A lone tryptophan sits among the valines, isoleucines and threonine that line the strands of this binding site, with polar loops and a short helix nearby. The target is a DUF2147 domain-containing protein from Mucilaginibacter, and the binder is a nanobody. Every structure and binding outcome described here comes from computer prediction, with nothing measured.

Target sequence: MEKLLTLRGLGITLLLTLFAANGIATSSNCDQIIGTWMGSEKNIVVQVYKDGDSFKASIVWFDDSDDKSKPMDTRLDYKNPDKSLRTRKVLGMQVLKNLEYNTSSNSWENGVIYDAKNGHEWNSCASIDKEGILKVTGYWHFKFIGKSIKFNRISSSDRLLTSR

Starting nanobody: EVQLVESGGGLVQPGGSLRLSCAASGFTFSTAIMYWVRQAPGKGLEWVSEINIDGTETKYPDSVKGRFTISRDNAKNTLYLQMNSLRPEDTAVYYCAKFVFRRSGGTLDYRGQGTLVTVSS

Here is the predicted structure of the unmutated complex.
């Protein structure tokens, strides 16, 4: 989309200098997924961050009110099909990985989402709508059969000091 | 229990540099979004810097952008603030803070003693 717009806008015979801008715009679109995101049911928070040319997400909070005898920082990934991973903590665990930005669709594709509740991995893709809501879809073969989770961005810096 | 211990403050001339440290314990540091905040004499609390859980994203208000650098070492449970080109307006008690997620929003937990930075000729 953006490449077509820049090509369409110029009817100049500029043989002398095709001075490209110093490379700022395209990285900002792919970086829109970076941030702290609360699930729409307000039971999980993940932080999305860059991993080379791809993106991943780790759990930074989840609601532990279902069993107060097992606080959030004590819960383990005990349903993992790999027995050697069953002692890892859920808190801090990577649940999204390998998401790759696709400029044509303005989406993040080819990722993997891990569902610790059931011990399953799924293919994953993600997009951000015009309202700024992140939609992460987990699917087996076809996206239209998949399940989606919606996330709201948490703006952390402009209101934190007033809520104590 | 959560403990945050700030250090590295002192008296410095305008244009000078200081490096602040914050030793953290009593929580899983590597999953916490961390902040530096400051309080100048007679003023309210002001946000100075934010860092994500693995240190790959940082944020600064315009008043310090380009002069201050937040960093973290998750293996040592330590948060840092490198302050360059210091100005008299930077004089304050500096606190490190942990962001606490709640179902209805979030709060900052800044329970350390802070470290005093004085910028004066």

Residues are numbered sequentially along each chain, without an antibody scheme. At the start, the nanobody's CDR3 places F101 against the target's tryptophan, W61, while CDR2 lies across target Q47 and Y49 and CDR1 reaches target L91. All substitutions are in the nanobody. Each mutant is built on and compared with the reference, the best design so far, beginning with the starting sequence.

## Mutant 1

What happens when I33F/G106L enlarges one residue in CDR1 and another in CDR3?

Result: The mutant is predicted to bind much worse. In the reference, I33 rests on target Q47 and the backbone of G106 hydrogen-bonds to target S163. The mutant has no reliable placement on the target. Crowding is a plausible cause, but either substitution could be responsible.

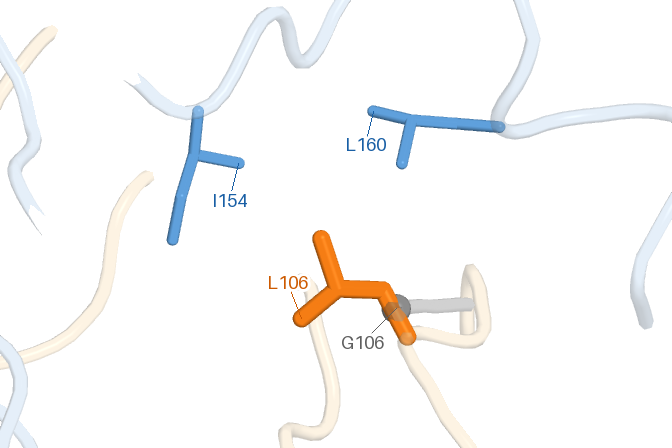
G106L overlaid on the reference pose near target I154 and L160, with the old side chain gray, the new one orange and target residues blue. Only one of the repeated predictions is pictured each time, with dashes for its possible hydrogen bonds; only those that persist from model to model count as bonds in the text.

## Mutant 2

How do two aromatic rings fare in place of threonines, in T31F/T56W?

Result: The pair is predicted to be very harmful. T31 in CDR1 lies against the target loop at L91 and G92, whereas T56 in CDR2 only grazes target Y49. Rings could cover more surface, but they need room, and no dependable complex emerges to show whether either fits.

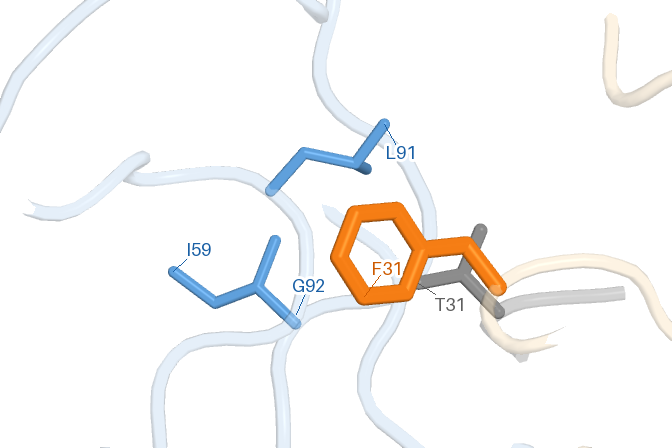
T31F beside target I59, L91 and G92.

## Mutant 3

What does reversing a CDR2 charge with E57K do?

Result: Binding is predicted to be worse. E57 leans on target I34, and with lysine the binding arrangement becomes uncertain. Both side chains have a hydrocarbon stretch that could meet an isoleucine, so this contact does not explain the difference.

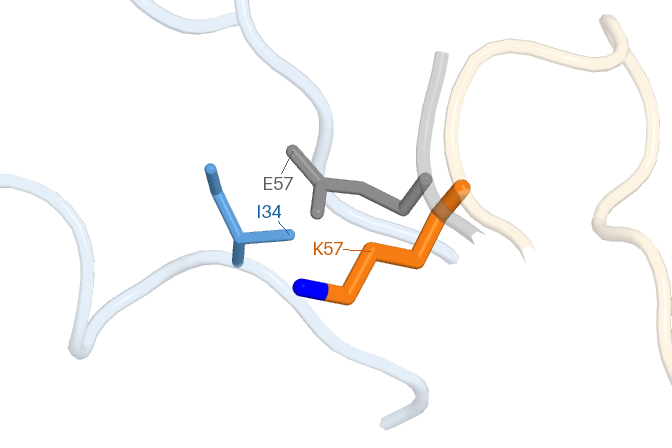
E57K next to target I34.

## Mutant 4

Suppose CDR2 loses an aspartate and CDR3 gains one: how does D54I/F101D fare?

Result: It is predicted to bind far worse, with no convincing pose. D54 touches target Y49, while F101 nestles among target T36, V45, V60, W61 and I154. Burying a carboxylate in such a nonpolar pocket is costly, which makes F101D the likelier culprit, although the pair does not isolate it.

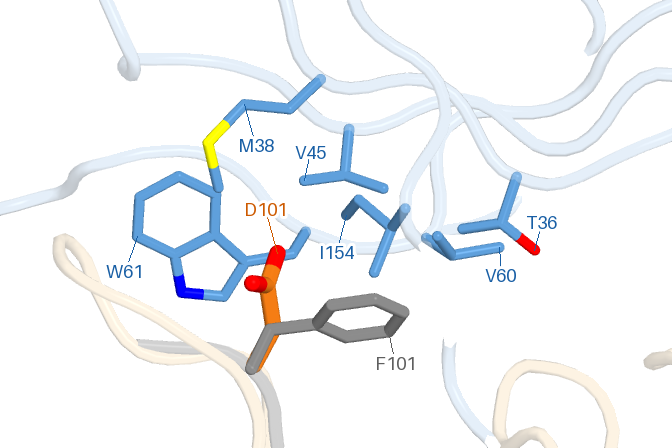
F101D overlaid on the reference pose among target T36, M38, V45, V60, W61 and I154.

## Mutant 5

What follows from T31Y/I53T, which puts a ring in CDR1 and a small polar residue in CDR2?

Result: Much worse binding is predicted. In the reference, T31 meets target L91 and G92. I53 packs against target Q47, Y49 and V60, and its backbone hydrogen-bonds to that same glutamine. The mutant cannot be placed with confidence, and either change might account for that.

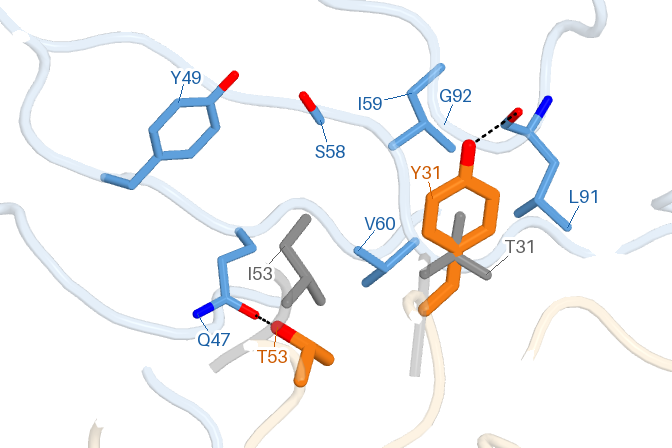
T31Y/I53T with target Q47, Y49, V60, L91 and G92.

## Mutant 6

And what does I53T do by itself?

Result: Alone, it is predicted to be very harmful, again leaving no trustworthy pose. Threonine branches like isoleucine but is shorter and carries a hydroxyl, so it probably covers target Y49 and V60 poorly. This substitution could explain the previous outcome without any contribution from T31Y.

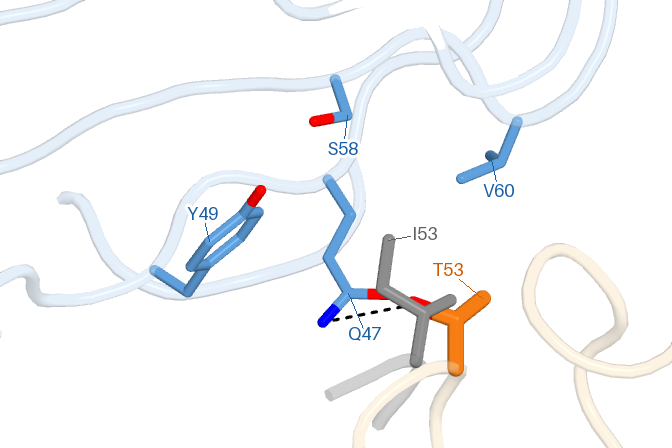
I53T facing target Q47, Y49, S58 and V60.

## Mutant 7

What if T31A trims the CDR1 threonine to a methyl group?

Result: The mutant is predicted to bind much better and becomes the reference. A31 keeps the contact with target L91 and gives up the one with G92. A small side chain may let CDR1 settle more comfortably against this loop, with no hydroxyl to strip of water.

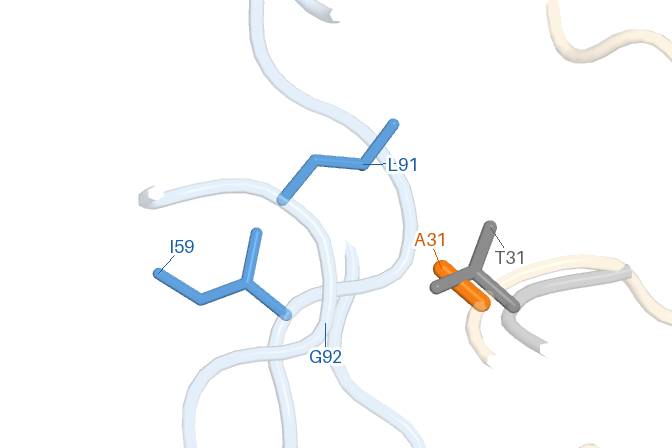
T31A beside target I59, L91 and G92.

## Mutant 8

How does the interface respond to Y35V/E50Q, which removes a ring from CDR1 and a charge from CDR2?

Result: The combination is predicted to be harmful. Y35 hydrogen-bonds to the backbone and side chain of target S156 and touches target L160, whereas V35 makes no lasting contact. Q50 packs and hydrogen-bonds with S156, which E50 only brushes in the reference, and nanobody R103 gains packing on target D63. These gains apparently fall short, though the cost cannot be assigned to one substitution.

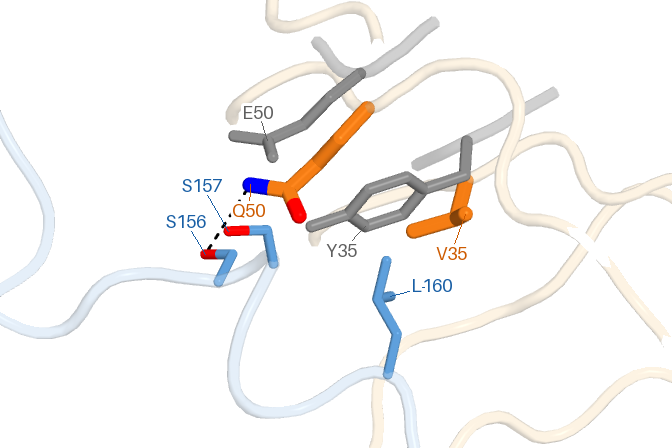
Y35V/E50Q near target S156, S157 and L160.

## Mutant 9

What comes of enlarging one CDR2 residue and shrinking another, in E50Y/I53S?

Result: This mutant is predicted to bind far worse and finds no settled position. E50 has little contact to lose at target S156 and S157, but I53 covers target Q47, Y49 and V60. Serine plausibly repeats the problem seen with threonine, and the tyrosine may add its own.

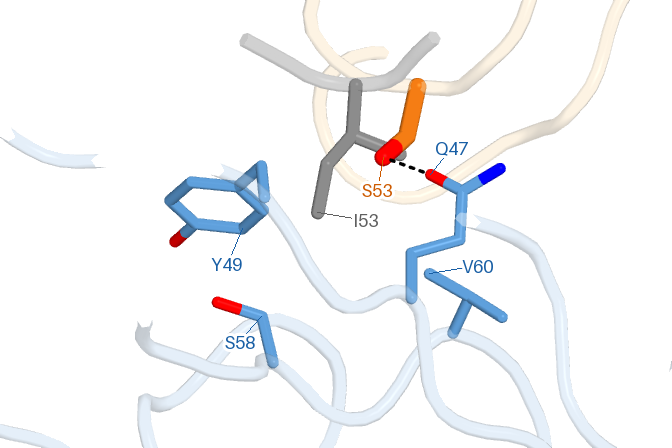
I53S facing target Q47, Y49, S58 and V60.

## Mutant 10

Aromatic or aliphatic: what does F99L do at the base of CDR3?

Result: Leucine is predicted to be helpful, and it joins A31 in the reference. F99 lies on target S156, whereas L99 meets target L160, a better chemical match. The pose shifts, bringing nanobody framework residue W47 against target D158 and costing R103 its hydrogen bond to the backbone of target K42. The benefit may come from this whole rearrangement.

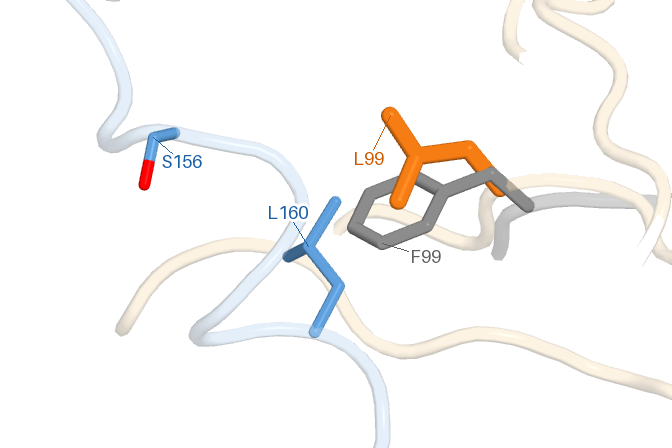
F99L with target S156 and L160.

## Mutant 11

Does it matter where a side chain branches, as in I53L?

Result: Yes, the isomer is predicted to bind worse. L53 retains the backbone hydrogen bond to target Q47 and the packing on Y49 and V60, but trades packing on Q47 for S58. Nanobody L45 also gains contact with target L161. Since size and polarity hardly change, the position seems sensitive to shape.

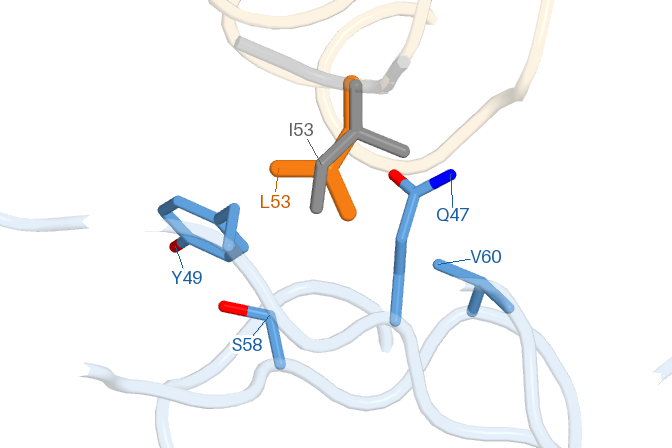
I53L facing target Q47, Y49, S58 and V60.

## Mutant 12

What is the effect of G106A/D109Q, which adds a methyl group and removes a charge in CDR3?

Result: Better binding is predicted, and both substitutions are carried forward. G106 skims target L160, and A106 lightly brushes target I154 and S163 as well. Q109 loses the faint contact that D109 has with S163. Such marginal contacts explain little. Alanine may stiffen the loop, or losing the charge may help.

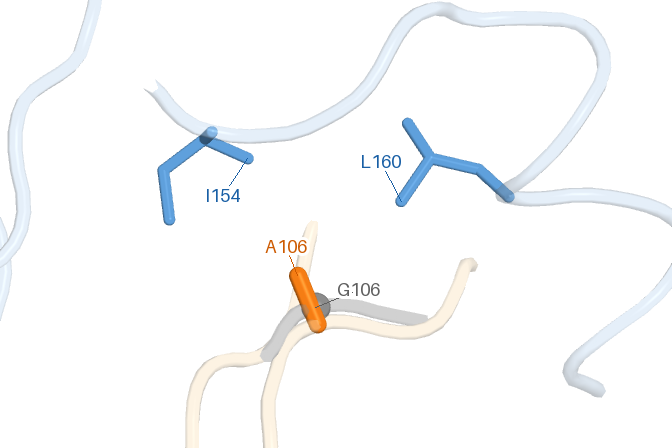
G106A near target I154 and L160.

## Mutant 13

How does CDR3 take two tyrosines, in L99Y/R103Y?

Result: Together they are predicted to be very harmful. Y99 leaves target L160 for S156. R103 forms a salt bridge with target D63 and a hydrogen bond to the backbone of target E41, while Y103 merely rests on target M38 and K42. F101 also loses its backbone hydrogen bond to target W61. New contacts from nanobody Y110 and R111 to target S163 and R164 apparently cannot compensate, and both substitutions may share the blame.

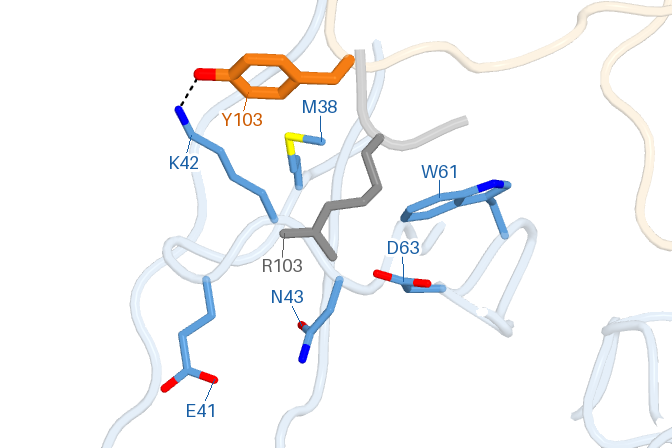
R103Y among target M38, E41, K42, N43, W61 and D63.

## Mutant 14

What does the nonpolar pocket make of a larger ring, F101W?

Result: The mutant is predicted to bind much worse. W101 keeps the contacts with target T36, V45, W61 and I154, including the backbone hydrogen bond, but loses V60. Nanobody R103 gains packing on target W61. The contact changes are modest for so large an effect, but they suggest that the indole cannot seat itself as the phenyl ring does.

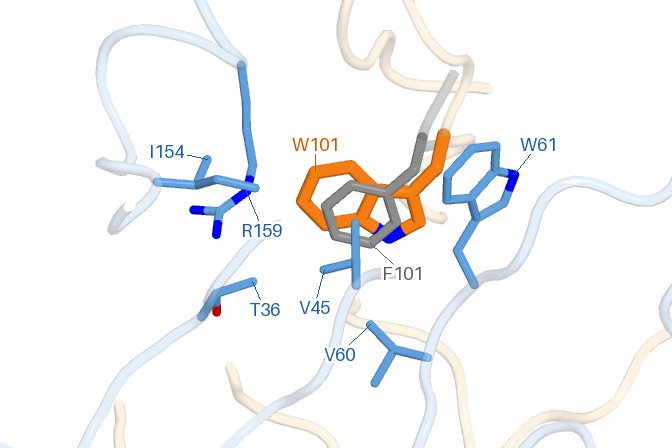
F101W among target T36, V45, V60, W61, I154 and R159.

## Mutant 15

What happens with A31Y/R102I, a larger residue in CDR1 and an uncharged one in CDR3?

Result: Binding is predicted to be far worse. Y31 touches target G92 as well as L91, and I102, like the arginine, scarcely reaches target M38 and W61. Elsewhere, nanobody T28 loses its hydrogen bond to target K89, and I53 and D54 both come off target Y49. The tyrosine may prop CDR1 and CDR2 away from the surface, although R102I cannot be ruled out.

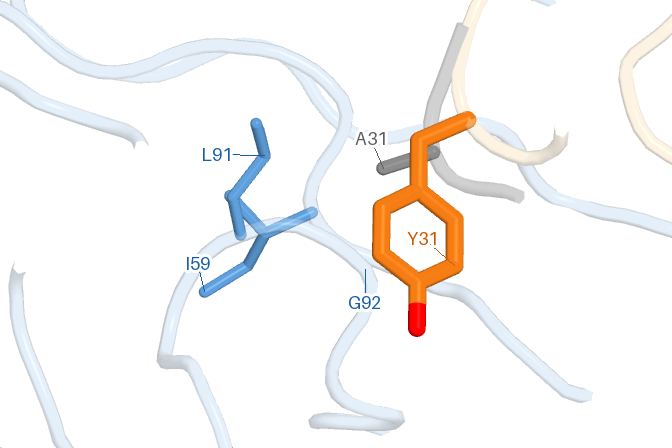
A31Y beside target I59, L91 and G92.

## Mutant 16

How does L108F, a ring in place of a CDR3 leucine, suit the target's helix?

Result: It is predicted to be harmful. L108 touches both L160 and L161 of the target, while F108 keeps only L160. A branched side chain probably fits between these neighboring leucines better than a flat ring does.

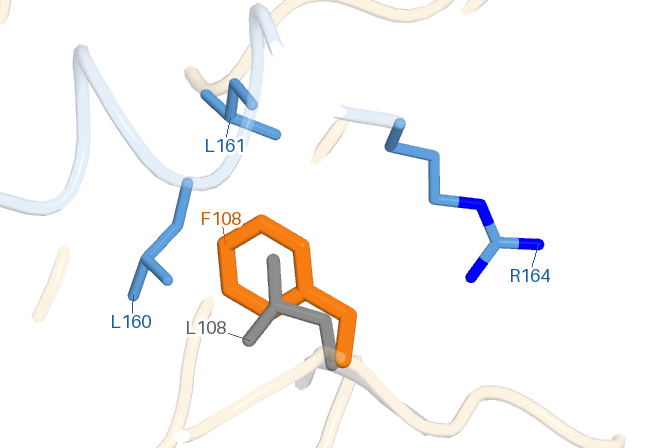
L108F with target L160, L161 and R164.

## Mutant 17

What about I33N/R103D, which makes a CDR1 residue polar and reverses a CDR3 charge?

Result: This pair is predicted to bind much worse, and no credible complex is obtained. In the reference, I33 covers target T36 and Q47, and R103 pairs with target D63. Aspartate would face a like charge and asparagine would offer less nonpolar surface, so either could undermine the interface.

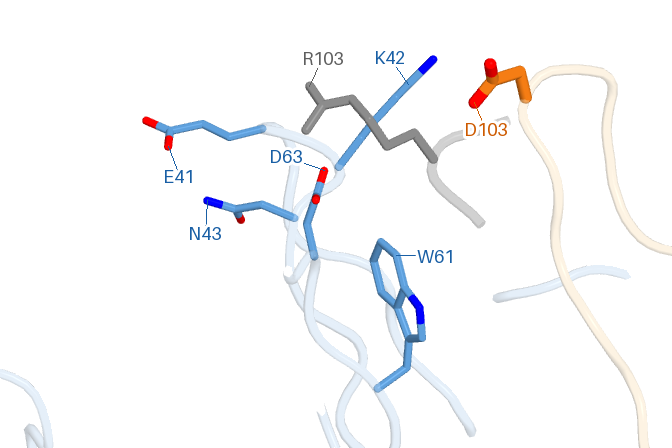
R103D overlaid on the reference pose near target E41, K42, N43, W61 and D63.

## Mutant 18

Each has appeared with another partner, so what do the substitutions in Y35V/D54I do together?

Result: They are predicted to be helpful, and the mutant becomes the reference. V35 gives up the tyrosine's hydrogen bond to target S157, but nanobody W47 and E50 gain hydrogen bonds to that serine's side chain and backbone, respectively. I54 packs on target Y49 as the aspartate does, while I53 loses that contact. Isoleucine may suit the aromatic ring better, and valine may let its neighbors approach the helix. Neither is tested alone, and their earlier outcomes may reflect different partners or different references.

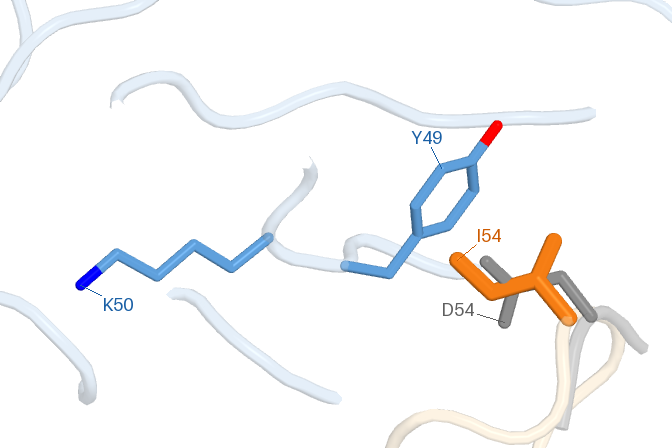
D54I next to target Y49 and K50.

## The resulting design

The best design of the series carries T31A/Y35V/D54I/F99L/G106A/D109Q. It is predicted to bind far better than the start, and its interface is modelled with confidence.

Final nanobody: EVQLVESGGGLVQPGGSLRLSCAASGFTFSAAIMVWVRQAPGKGLEWVSEINIIGTETKYPDSVKGRFTISRDNAKNTLYLQMNSLRPEDTAVYYCAKLVFRRSGATLQYRGQGTLVTVSS

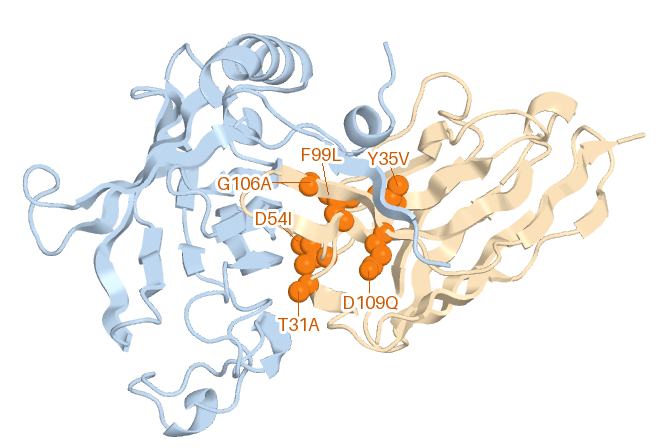
The whole final complex, with the target pale blue, the nanobody pale orange and side chains that differ from the start as orange spheres.

## What does this target want?

On the target's strands, the predictions favor nonpolar side chains of a particular shape. Nanobody F101 fills the pocket beside target V60 and W61, and I53 lies on target Q47 and V60 while making a backbone hydrogen bond. I33 and I54 extend this coverage to target T36 and Y49. Against the target loop at L91, the small alanine is preferred at position 31.

At the target's helix, the predictions favor leucine over phenylalanine at nanobody positions 99 and 108, with W47 and E50 supplying hydrogen bonds to target S157. Glutamate is preferred to lysine at 57. R103 appears worth keeping for its salt bridge to target D63, though it is only ever replaced alongside another residue. Likewise, A106 with Q109 and V35 with I54 are supported only as pairs.

The predictions argue most directly against tryptophan at 101 and against threonine or even leucine at 53. The paired substitutions also suggest avoiding a charge at 101, an aromatic ring at 31 and an acidic residue opposite target D63.